# Exploring a minibinder for MSS4, one mutation at a time

The target is the guanine nucleotide exchange factor MSS4 from Hemiptera.

Target sequence: MTEESTIDVKINFNHLITEEKNKHTVYCTKCPSKILPSTMGKYLSIEFNLPHMSQKKNCEAVECELLTDYWMVPDMYMFDNIGFSKTVESGIKYLICADCEIGPIGWYDDNTKQSYVALSRVKHAEDS

Starting binder: MKKIIEEIKKLLEEIAKDPEVKKIIEKDPENYGEIFTVSAEELIELYKNDLEFKKKMHELQVKIEEDPLIKLYWKLLRLVRKAAQ

The two are predicted to dock like this:
């Protein structure tokens, strides 16, 4: 129905995905923080409304952006570095950079214990 | 390694000195007691070799919401993980 009237958005992420996993290490966009090693996230297409990014750990922005591309991370210890907002609704927290607190970079579901890092809100780079 | 251990020691000292943080820790000794009563070296060893302790530290990473402690704890956990690698 709503292909979003564009197909370009999905194509922009294909180079980051290998065998359904993140090909490259995931970094914060604002600071050098390493968030997730390569291969630790599984690509998932799912719709979720995230508030616009700010440097407040409570993610106080009122306006949201609907994002559909995520690295799903099933266990907390797969992250190198991650922070959490306060609970925003029953069972949901936002992910933030633990070092600089920019976010939301994703969301966390306490019912399933799974985290979802938005591809468009992080940096992907080789880790030598 | 020595630098990371020094950072962990400094952070544990900072946590122990802060009266607001101390109040938070004392409210929940079940969650915080094992973490804030051991040396930096013991904390690293427990994280590395005790799977239940490791799991508890990561569960607390998500559960903790008390402002003065939150960022200090996340930094502590990140350093401990790095030292345990």
């Amino acid at each position: 129905m709503t292909e979003e009237s564009t197909i370009d958005v999905k194509i922009n992420f294909n180079h980051l995905i290998t065998e359904e996993k993140n090909k490259h290490t995931v970094y914060c966009t604002k600071c050098p923080s390493k968030i997730l090693p390569s291969t630790m996230g599984k690509y998932l297409s799912i719709e979720f409304n995230l508030p616009h990014m700010s440097q407040k750990k409570n993610c106080e922005a009122v306006e949201c952006e609907l994002l559909t591309d995520y690295w799903m991370v099933p266990d907390m210890y797969m992250f190198d570095n991650i922070g959490f907002s306060k609970t925003v609704e029953s069972g949901i927290k936002y992910l933030i950079c633990a070092d600089c607190e920019i976010g939301p970079i994703g969301w966390y579901d306490d019912n399933t214990k799974q985290s979802y890092v938005a591809l468009s809100r992080v940096k992907h780079a080789e880790d030598s | 390694m020595k630098k990371i251990i020094e950072e962990i020691k400094k952070l544990l000292e900072e946590i122990a000195k802060d009266p607001e943080v101390k109040k938070i820790i004392e409210k929940d000794p079940e969650n915080y007691g094992e973490i804030f009563t051991v040396s930096a070296e013991e904390l690293i060893e427990l994280y590395k070799n005790d799977l239940e302790f490791k799991k508890k530290m990561h569960e607390l990473q998500v559960k903790i919401e008390e402002d003065p402690l939150i960022k200090l704890y996340w930094k502590l956990l990140r350093l401990v993980r790095k030292a345990a690698q």

Every structure and outcome here is a computed prediction, not a laboratory measurement.

## Step 1: I25V

Binder I25, in helix 2, makes no lasting contact with MSS4. Should we prioritize I25V?

Result: No particular reason to; predicted binding is about the same. Valine makes no contact either, so the missing methyl group probably matters little. I25 stays.

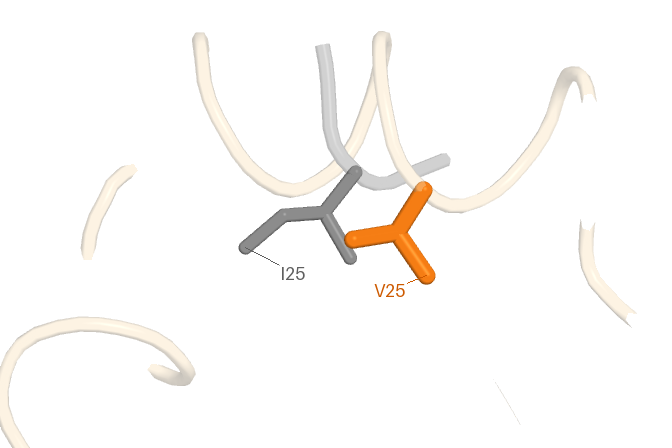
I25V, with no target residue near enough to draw; close-ups show old side chains in gray, new ones in orange and target residues in blue. Here and below, any dashes link polar atoms that lie close in one sampled model; some don't hold up in repeat predictions, and the text doesn't count them.

## Step 2: H58Y

In helix 5, binder H58 rests against target M76 and Y77. Could H58Y boost affinity?

Result: Yes, predicted binding rises, and this becomes the parent sequence for subsequent mutations. Tyrosine has the same partners, and its larger ring may cover their hydrophobic surface better.

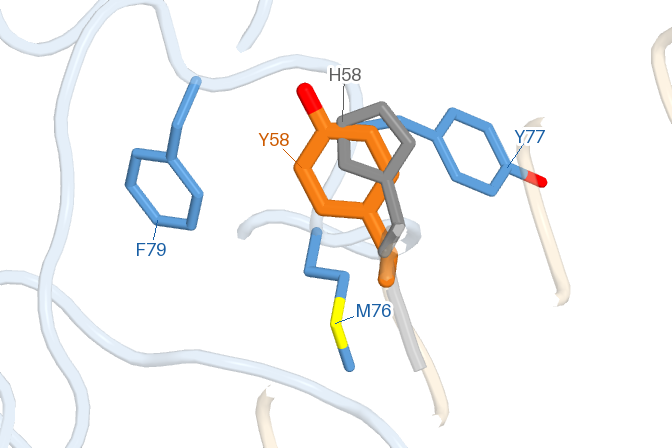
H58Y beside target M76, Y77 and F79.

## Step 3: R81P

Binder R81, in helix 6, forms a salt bridge with target D80 and hydrogen-bonds to the target backbone at Y77 and F79. What happens with R81P?

Result: Modelled binding weakens, so R81 stays. Proline loses these contacts, and binder E65 loses its hydrogen bonds to target T87. Lacking a backbone NH, proline probably disturbs the helix.

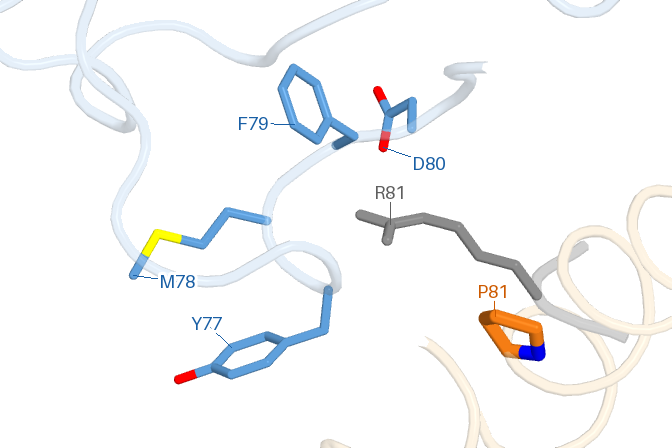
R81P near target Y77, F79 and D80.

## Step 4: E65A

From a binder loop, E65 hydrogen-bonds to target T87 and forms a salt bridge with target K93. Is E65A tighter or looser than the parent sequence?

Result: Far looser in the prediction, so we keep E65. Alanine only grazes target F84, and the binder shifts position. The carboxylate apparently anchors this loop.

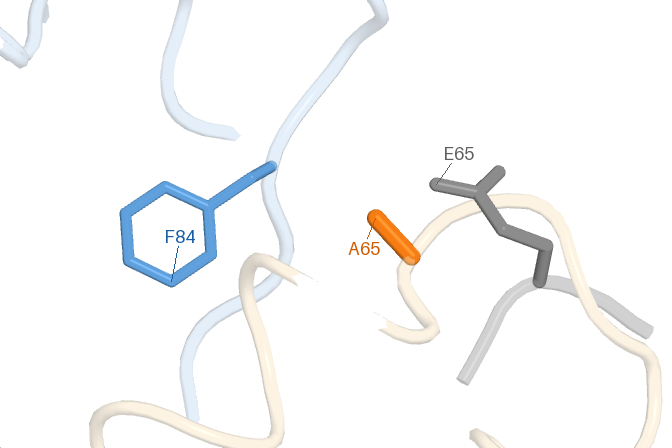
E65A near target F84, with the old binder laid onto the new pose.

## Step 5: V62A

Binder V62, in helix 5, nestles among target M76, K93 and Y108, its backbone hydrogen-bonded to that lysine. Does V62A deserve priority?

Result: No, predicted binding falls. Alanine just brushes target K93 and Y108, and probably underfills the space that valine occupies.

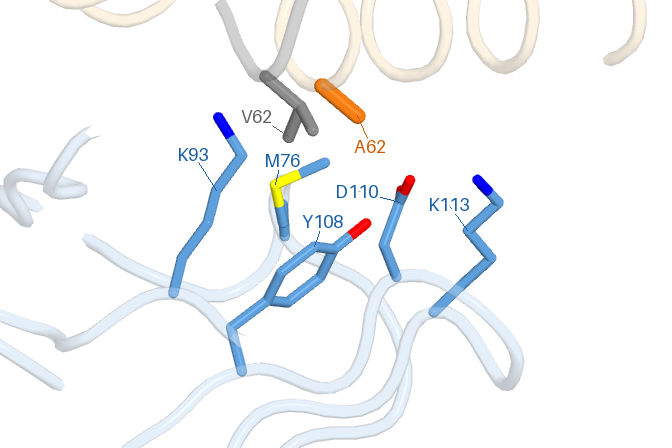
V62A among target M76, K93 and Y108.

## Step 6: I64T

The binder's loop residue I64 lightly touches target K93. Could I64T strengthen binding?

Result: No, it is expected to reduce it. Threonine loses that touch, and neighboring E65 loses its hydrogen bond to the backbone of target T87. Isoleucine may help shape the loop.

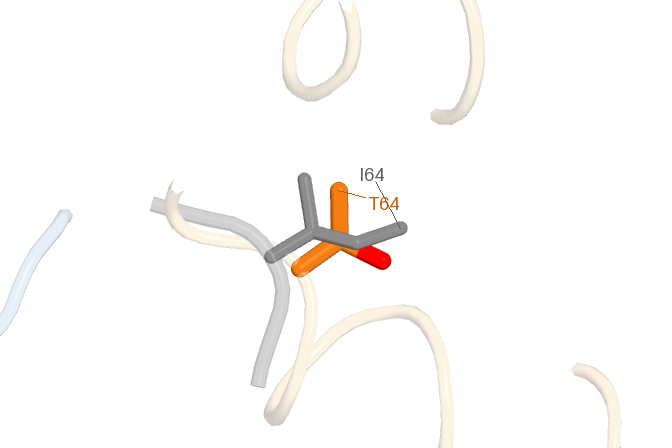
I64T, with no target residue close enough to draw.

## Step 7: R78M

In helix 6, binder R78 lies against target D99 and pairs with its charge. What does R78M do to binding?

Result: Very little in the prediction, and R78 stays. Methionine still touches target D99, while binder K82 takes up a salt bridge to it, perhaps compensating for the lost charge.

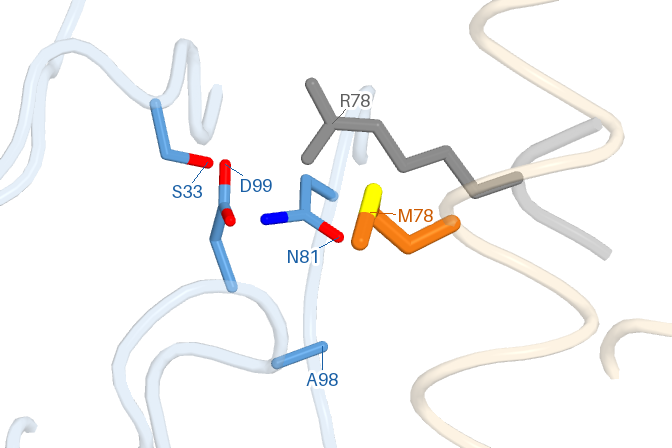
R78M near target N81, A98 and D99.

## Step 8: I64W

We return to binder I64 and its glancing contact with target K93. Is I64W a tighter or a looser binder?

Result: Looser, as modelled, so I64 stays. Tryptophan finds no stable partner on MSS4. With threonine also unfavorable, the loop may need isoleucine's particular shape, though the contacts leave the cause open.

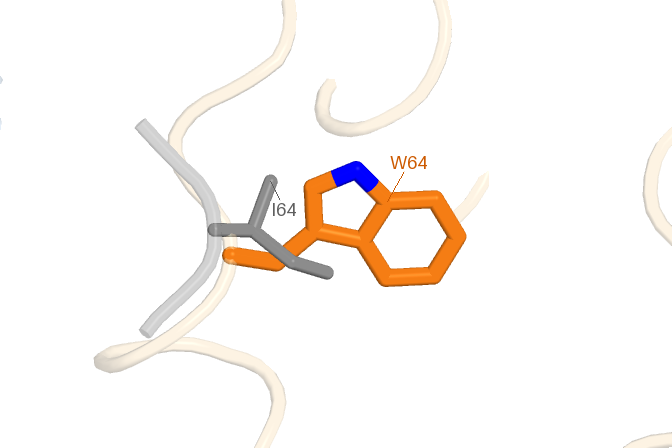
I64W, with no target residue within drawing range.

## Step 9: K71M

Binder K71, in helix 6, touches target E101 and forms a salt bridge with it. Should K71M move up our list?

Result: There is no clear reason; computed binding is level, and K71 stays. Methionine preserves the touch without the charge, suggesting that this salt bridge adds little.

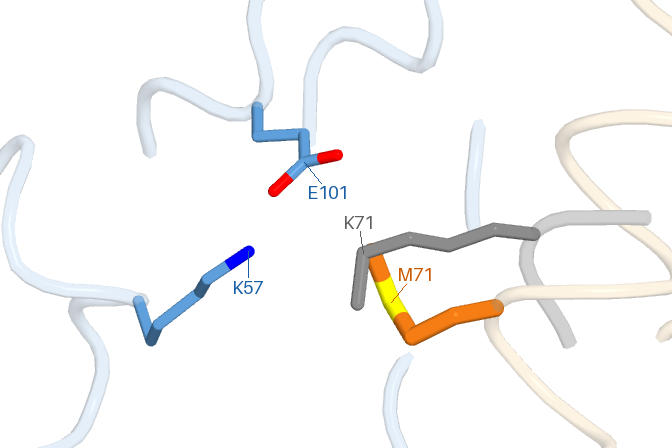
K71M near target K57 and E101.

## Step 10: E65L

Binder E65 ties its loop to target T87 and K93 through polar contacts. Could E65L raise affinity?

Result: No, predicted affinity drops, and we keep E65. Leucine leans against target F84, K86 and K93, but this packing apparently cannot replace the hydrogen bonds and salt bridge.

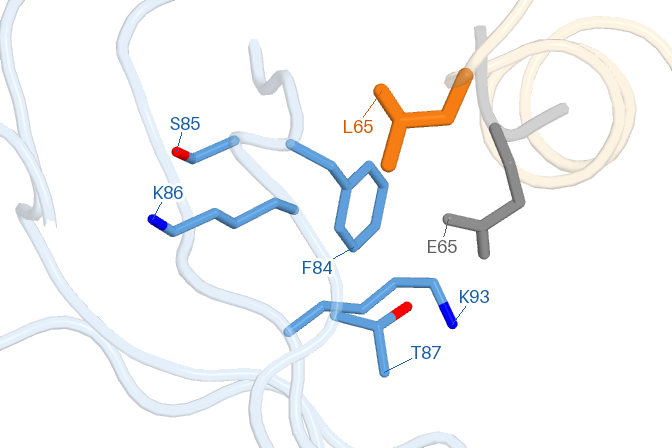
E65L among target F84, K86, T87 and K93.

## Step 11: E65D

Consider again binder E65, bonded to target T87 and K93. What happens if E65D shortens it by one carbon?

Result: Predicted binding is roughly unchanged, and the parent sequence stands. Aspartate retains the hydrogen bonds and salt bridge. Set beside alanine and leucine, it suggests that the carboxylate matters more than the length.

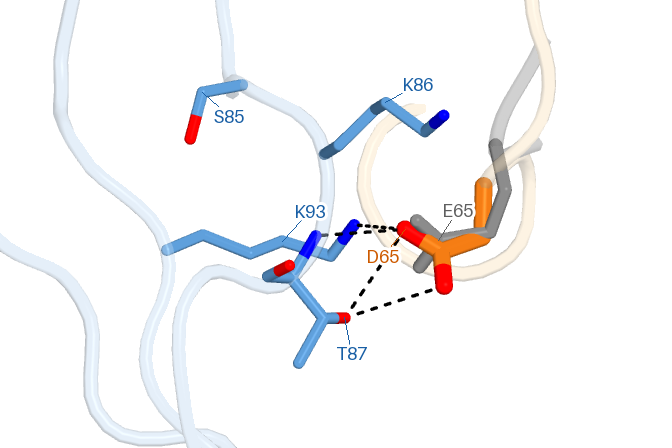
E65D beside target K86, T87 and K93.

## Step 12: V62W

Binder V62 sits against target M76, K93 and Y108. Does V62W tighten or loosen binding?

Result: It loosens predicted binding greatly, so V62 stays. On the target, tryptophan touches F84, K93 and Y108 and hydrogen-bonds to D110, but leaves M76. Binder E65 and K71 also lose contacts, so the bulky ring probably disturbs the surrounding fit.

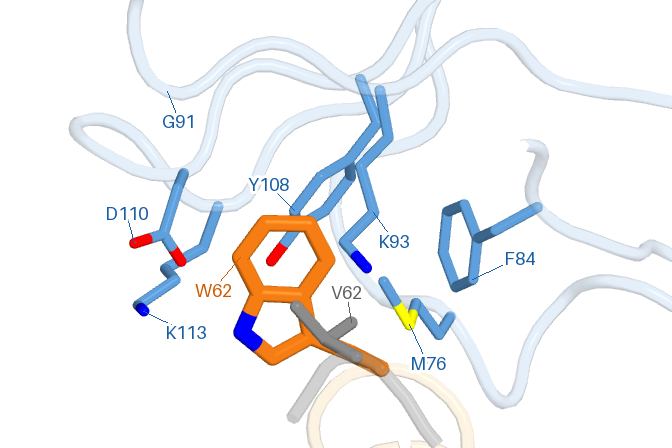
V62W among target M76, F84, K93, Y108 and D110.

## Step 13: Y58E

Binder Y58 lies across target M76 and Y77. Should we prioritize Y58E?

Result: No, computed binding declines. Glutamate reaches the same residues, but a charged group probably suits this hydrophobic patch less well than an aromatic ring. Binder K55 also loses touch with target Y77.

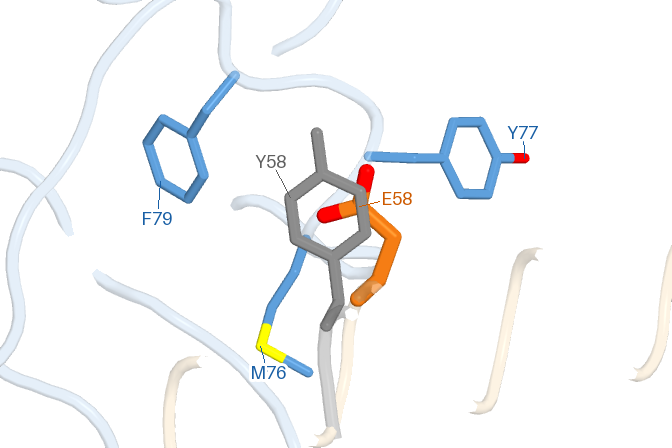
Y58E beside target M76, Y77 and F79.

## Step 14: K55R

In helix 5, binder K55 rests on target Y77. Could K55R enhance binding?

Result: No, predicted binding weakens, and K55 stays. Arginine holds no lasting contact, and binder E65 loses its hydrogen bonds to target T87. Since the charge is conserved, the broader tip may be what fits poorly.

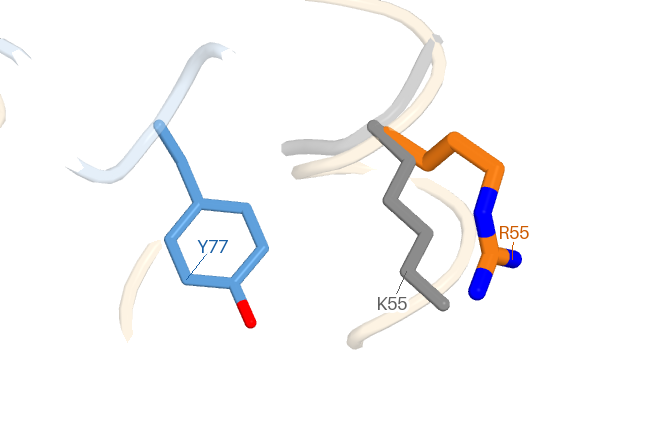
K55R near target Y77.

## Step 15: R81A

Binder R81 reaches target D80 and the target backbone at Y77 and F79. What happens with R81A?

Result: Not much; modelled binding holds, and R81 stays. Alanine loses these contacts, but binder R78 picks up target N81 and the backbone of target D80. Alanine suits helices, which supports a backbone explanation for proline's effect.

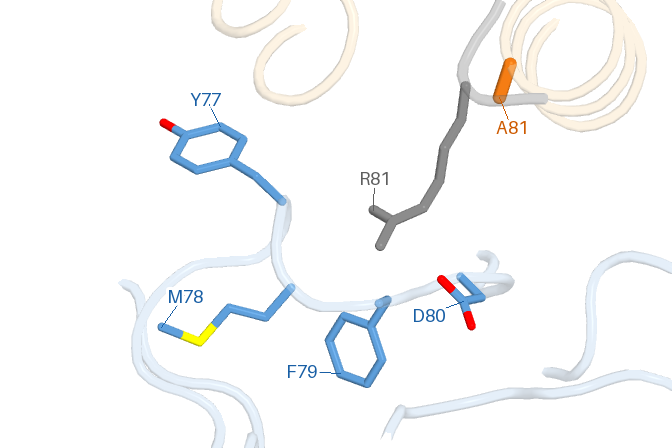
R81A near target Y77, F79 and D80.

## Step 16: D67E

Binder D67, at the start of helix 6, only skims target K86. Is D67E tighter or looser than the parent sequence?

Result: Tighter in the prediction, making H58Y/D67E the parent sequence. Glutamate settles against target K86 and forms a salt bridge, probably because the extra carbon brings its charge within reach.

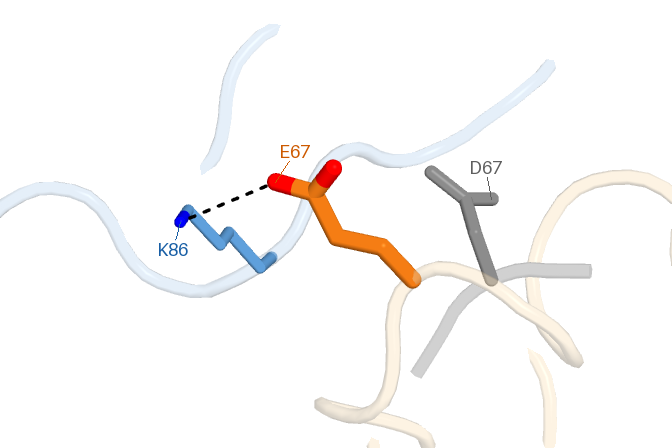
D67E beside target K86.

## Step 17: E66D

The binder's loop residue E66 has no lasting contact with MSS4. Is E66D worth prioritizing?

Result: Yes, predicted binding rises sharply, and E66D joins the parent sequence. Aspartate makes no contact either, but binder L51 and K54 now engage target Y77, while some other contacts lapse. The shorter side chain may reshape the loop and adjust helix 5, though no direct contact explains the gain.

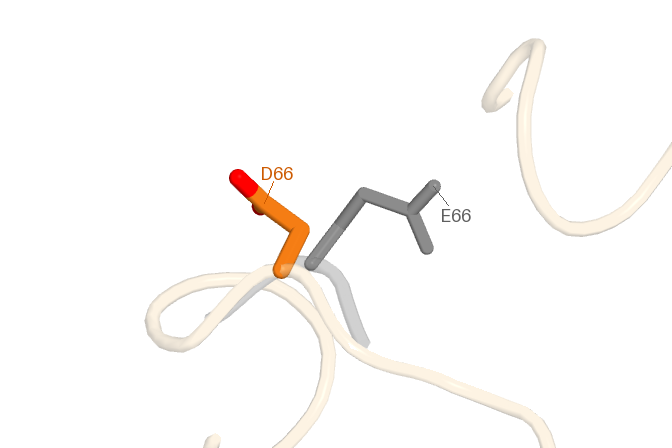
E66D, with no target residue near enough to show.

## Step 18: K54S

In helix 5, binder K54 lies against target Y77 and hydrogen-bonds to the target backbone at Y77 and F79. Could K54S boost affinity?

Result: No, predicted affinity falls steeply, so K54 stays. Serine seems too short to reach these partners, and binder K55 also loses its salt bridge with target D75.

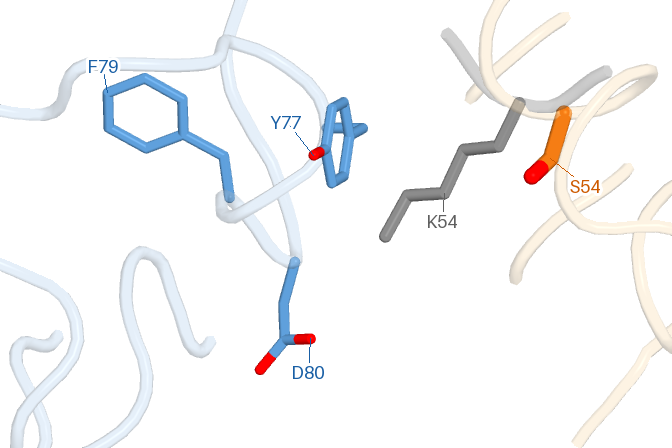
K54S near target Y77, F79 and D80.

## Step 19: Y58N

Binder Y58 now contacts target M76 and I82. What happens if we choose Y58N?

Result: Modelled binding becomes much weaker, and we keep Y58. Asparagine touches target M76 and Y77, but the binder shifts and its K54 loses hold of the target backbone. The aromatic ring probably helps seat helix 5.

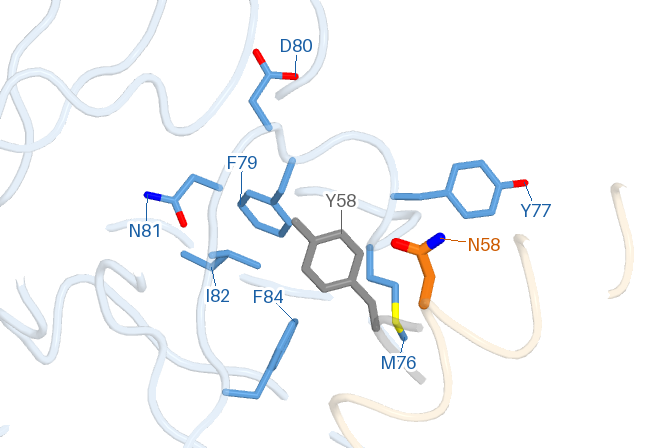
Y58N among target M76, Y77, F79 and I82.

## What MSS4 asks of a binder

The best design is H58Y/E66D/D67E, predicted to bind far better than the start, with a confidently modelled interface.

Final sequence: MKKIIEEIKKLLEEIAKDPEVKKIIEKDPENYGEIFTVSAEELIELYKNDLEFKKKMYELQVKIEDEPLIKLYWKLLRLVRKAAQ

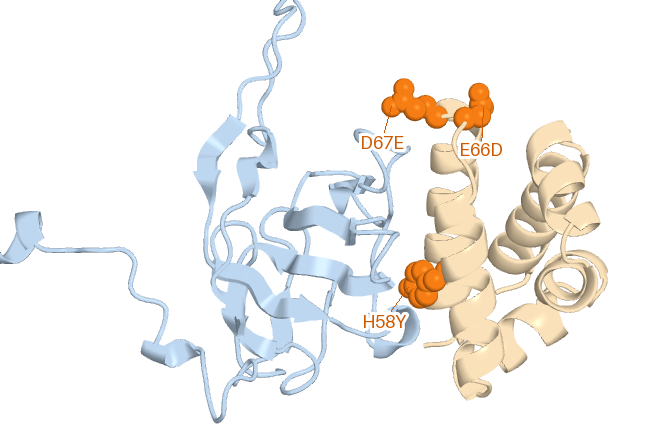
The final complex, with the target pale blue, the binder pale orange and mutated side chains as orange spheres.

Along binder helix 5, the predictions favor tyrosine at 58 and valine at 62 against the hydrophobic target surface around M76, I82, F84 and Y108. They also favor lysine at 54, reaching the target backbone, and at 55, beside target D75 and Y77.

In and just beyond the binder's loop, they favor isoleucine at 64, a carboxylate at 65 for target T87 and K93, aspartate at 66, and glutamate at 67 for target K86. Positions 64 and 66 seem to act indirectly. Binder Q61 and W74 contact target G83 and F84, but their preferences are untested. Binder positions 71, 78 and 81 each tolerate losing their charge, at least in the H58Y parent sequence.

The predictions argue against shrinking or greatly enlarging binder V62, trading the ring at 58 for a smaller polar group, removing the carboxylate at 65, shortening K54, or placing proline at 81.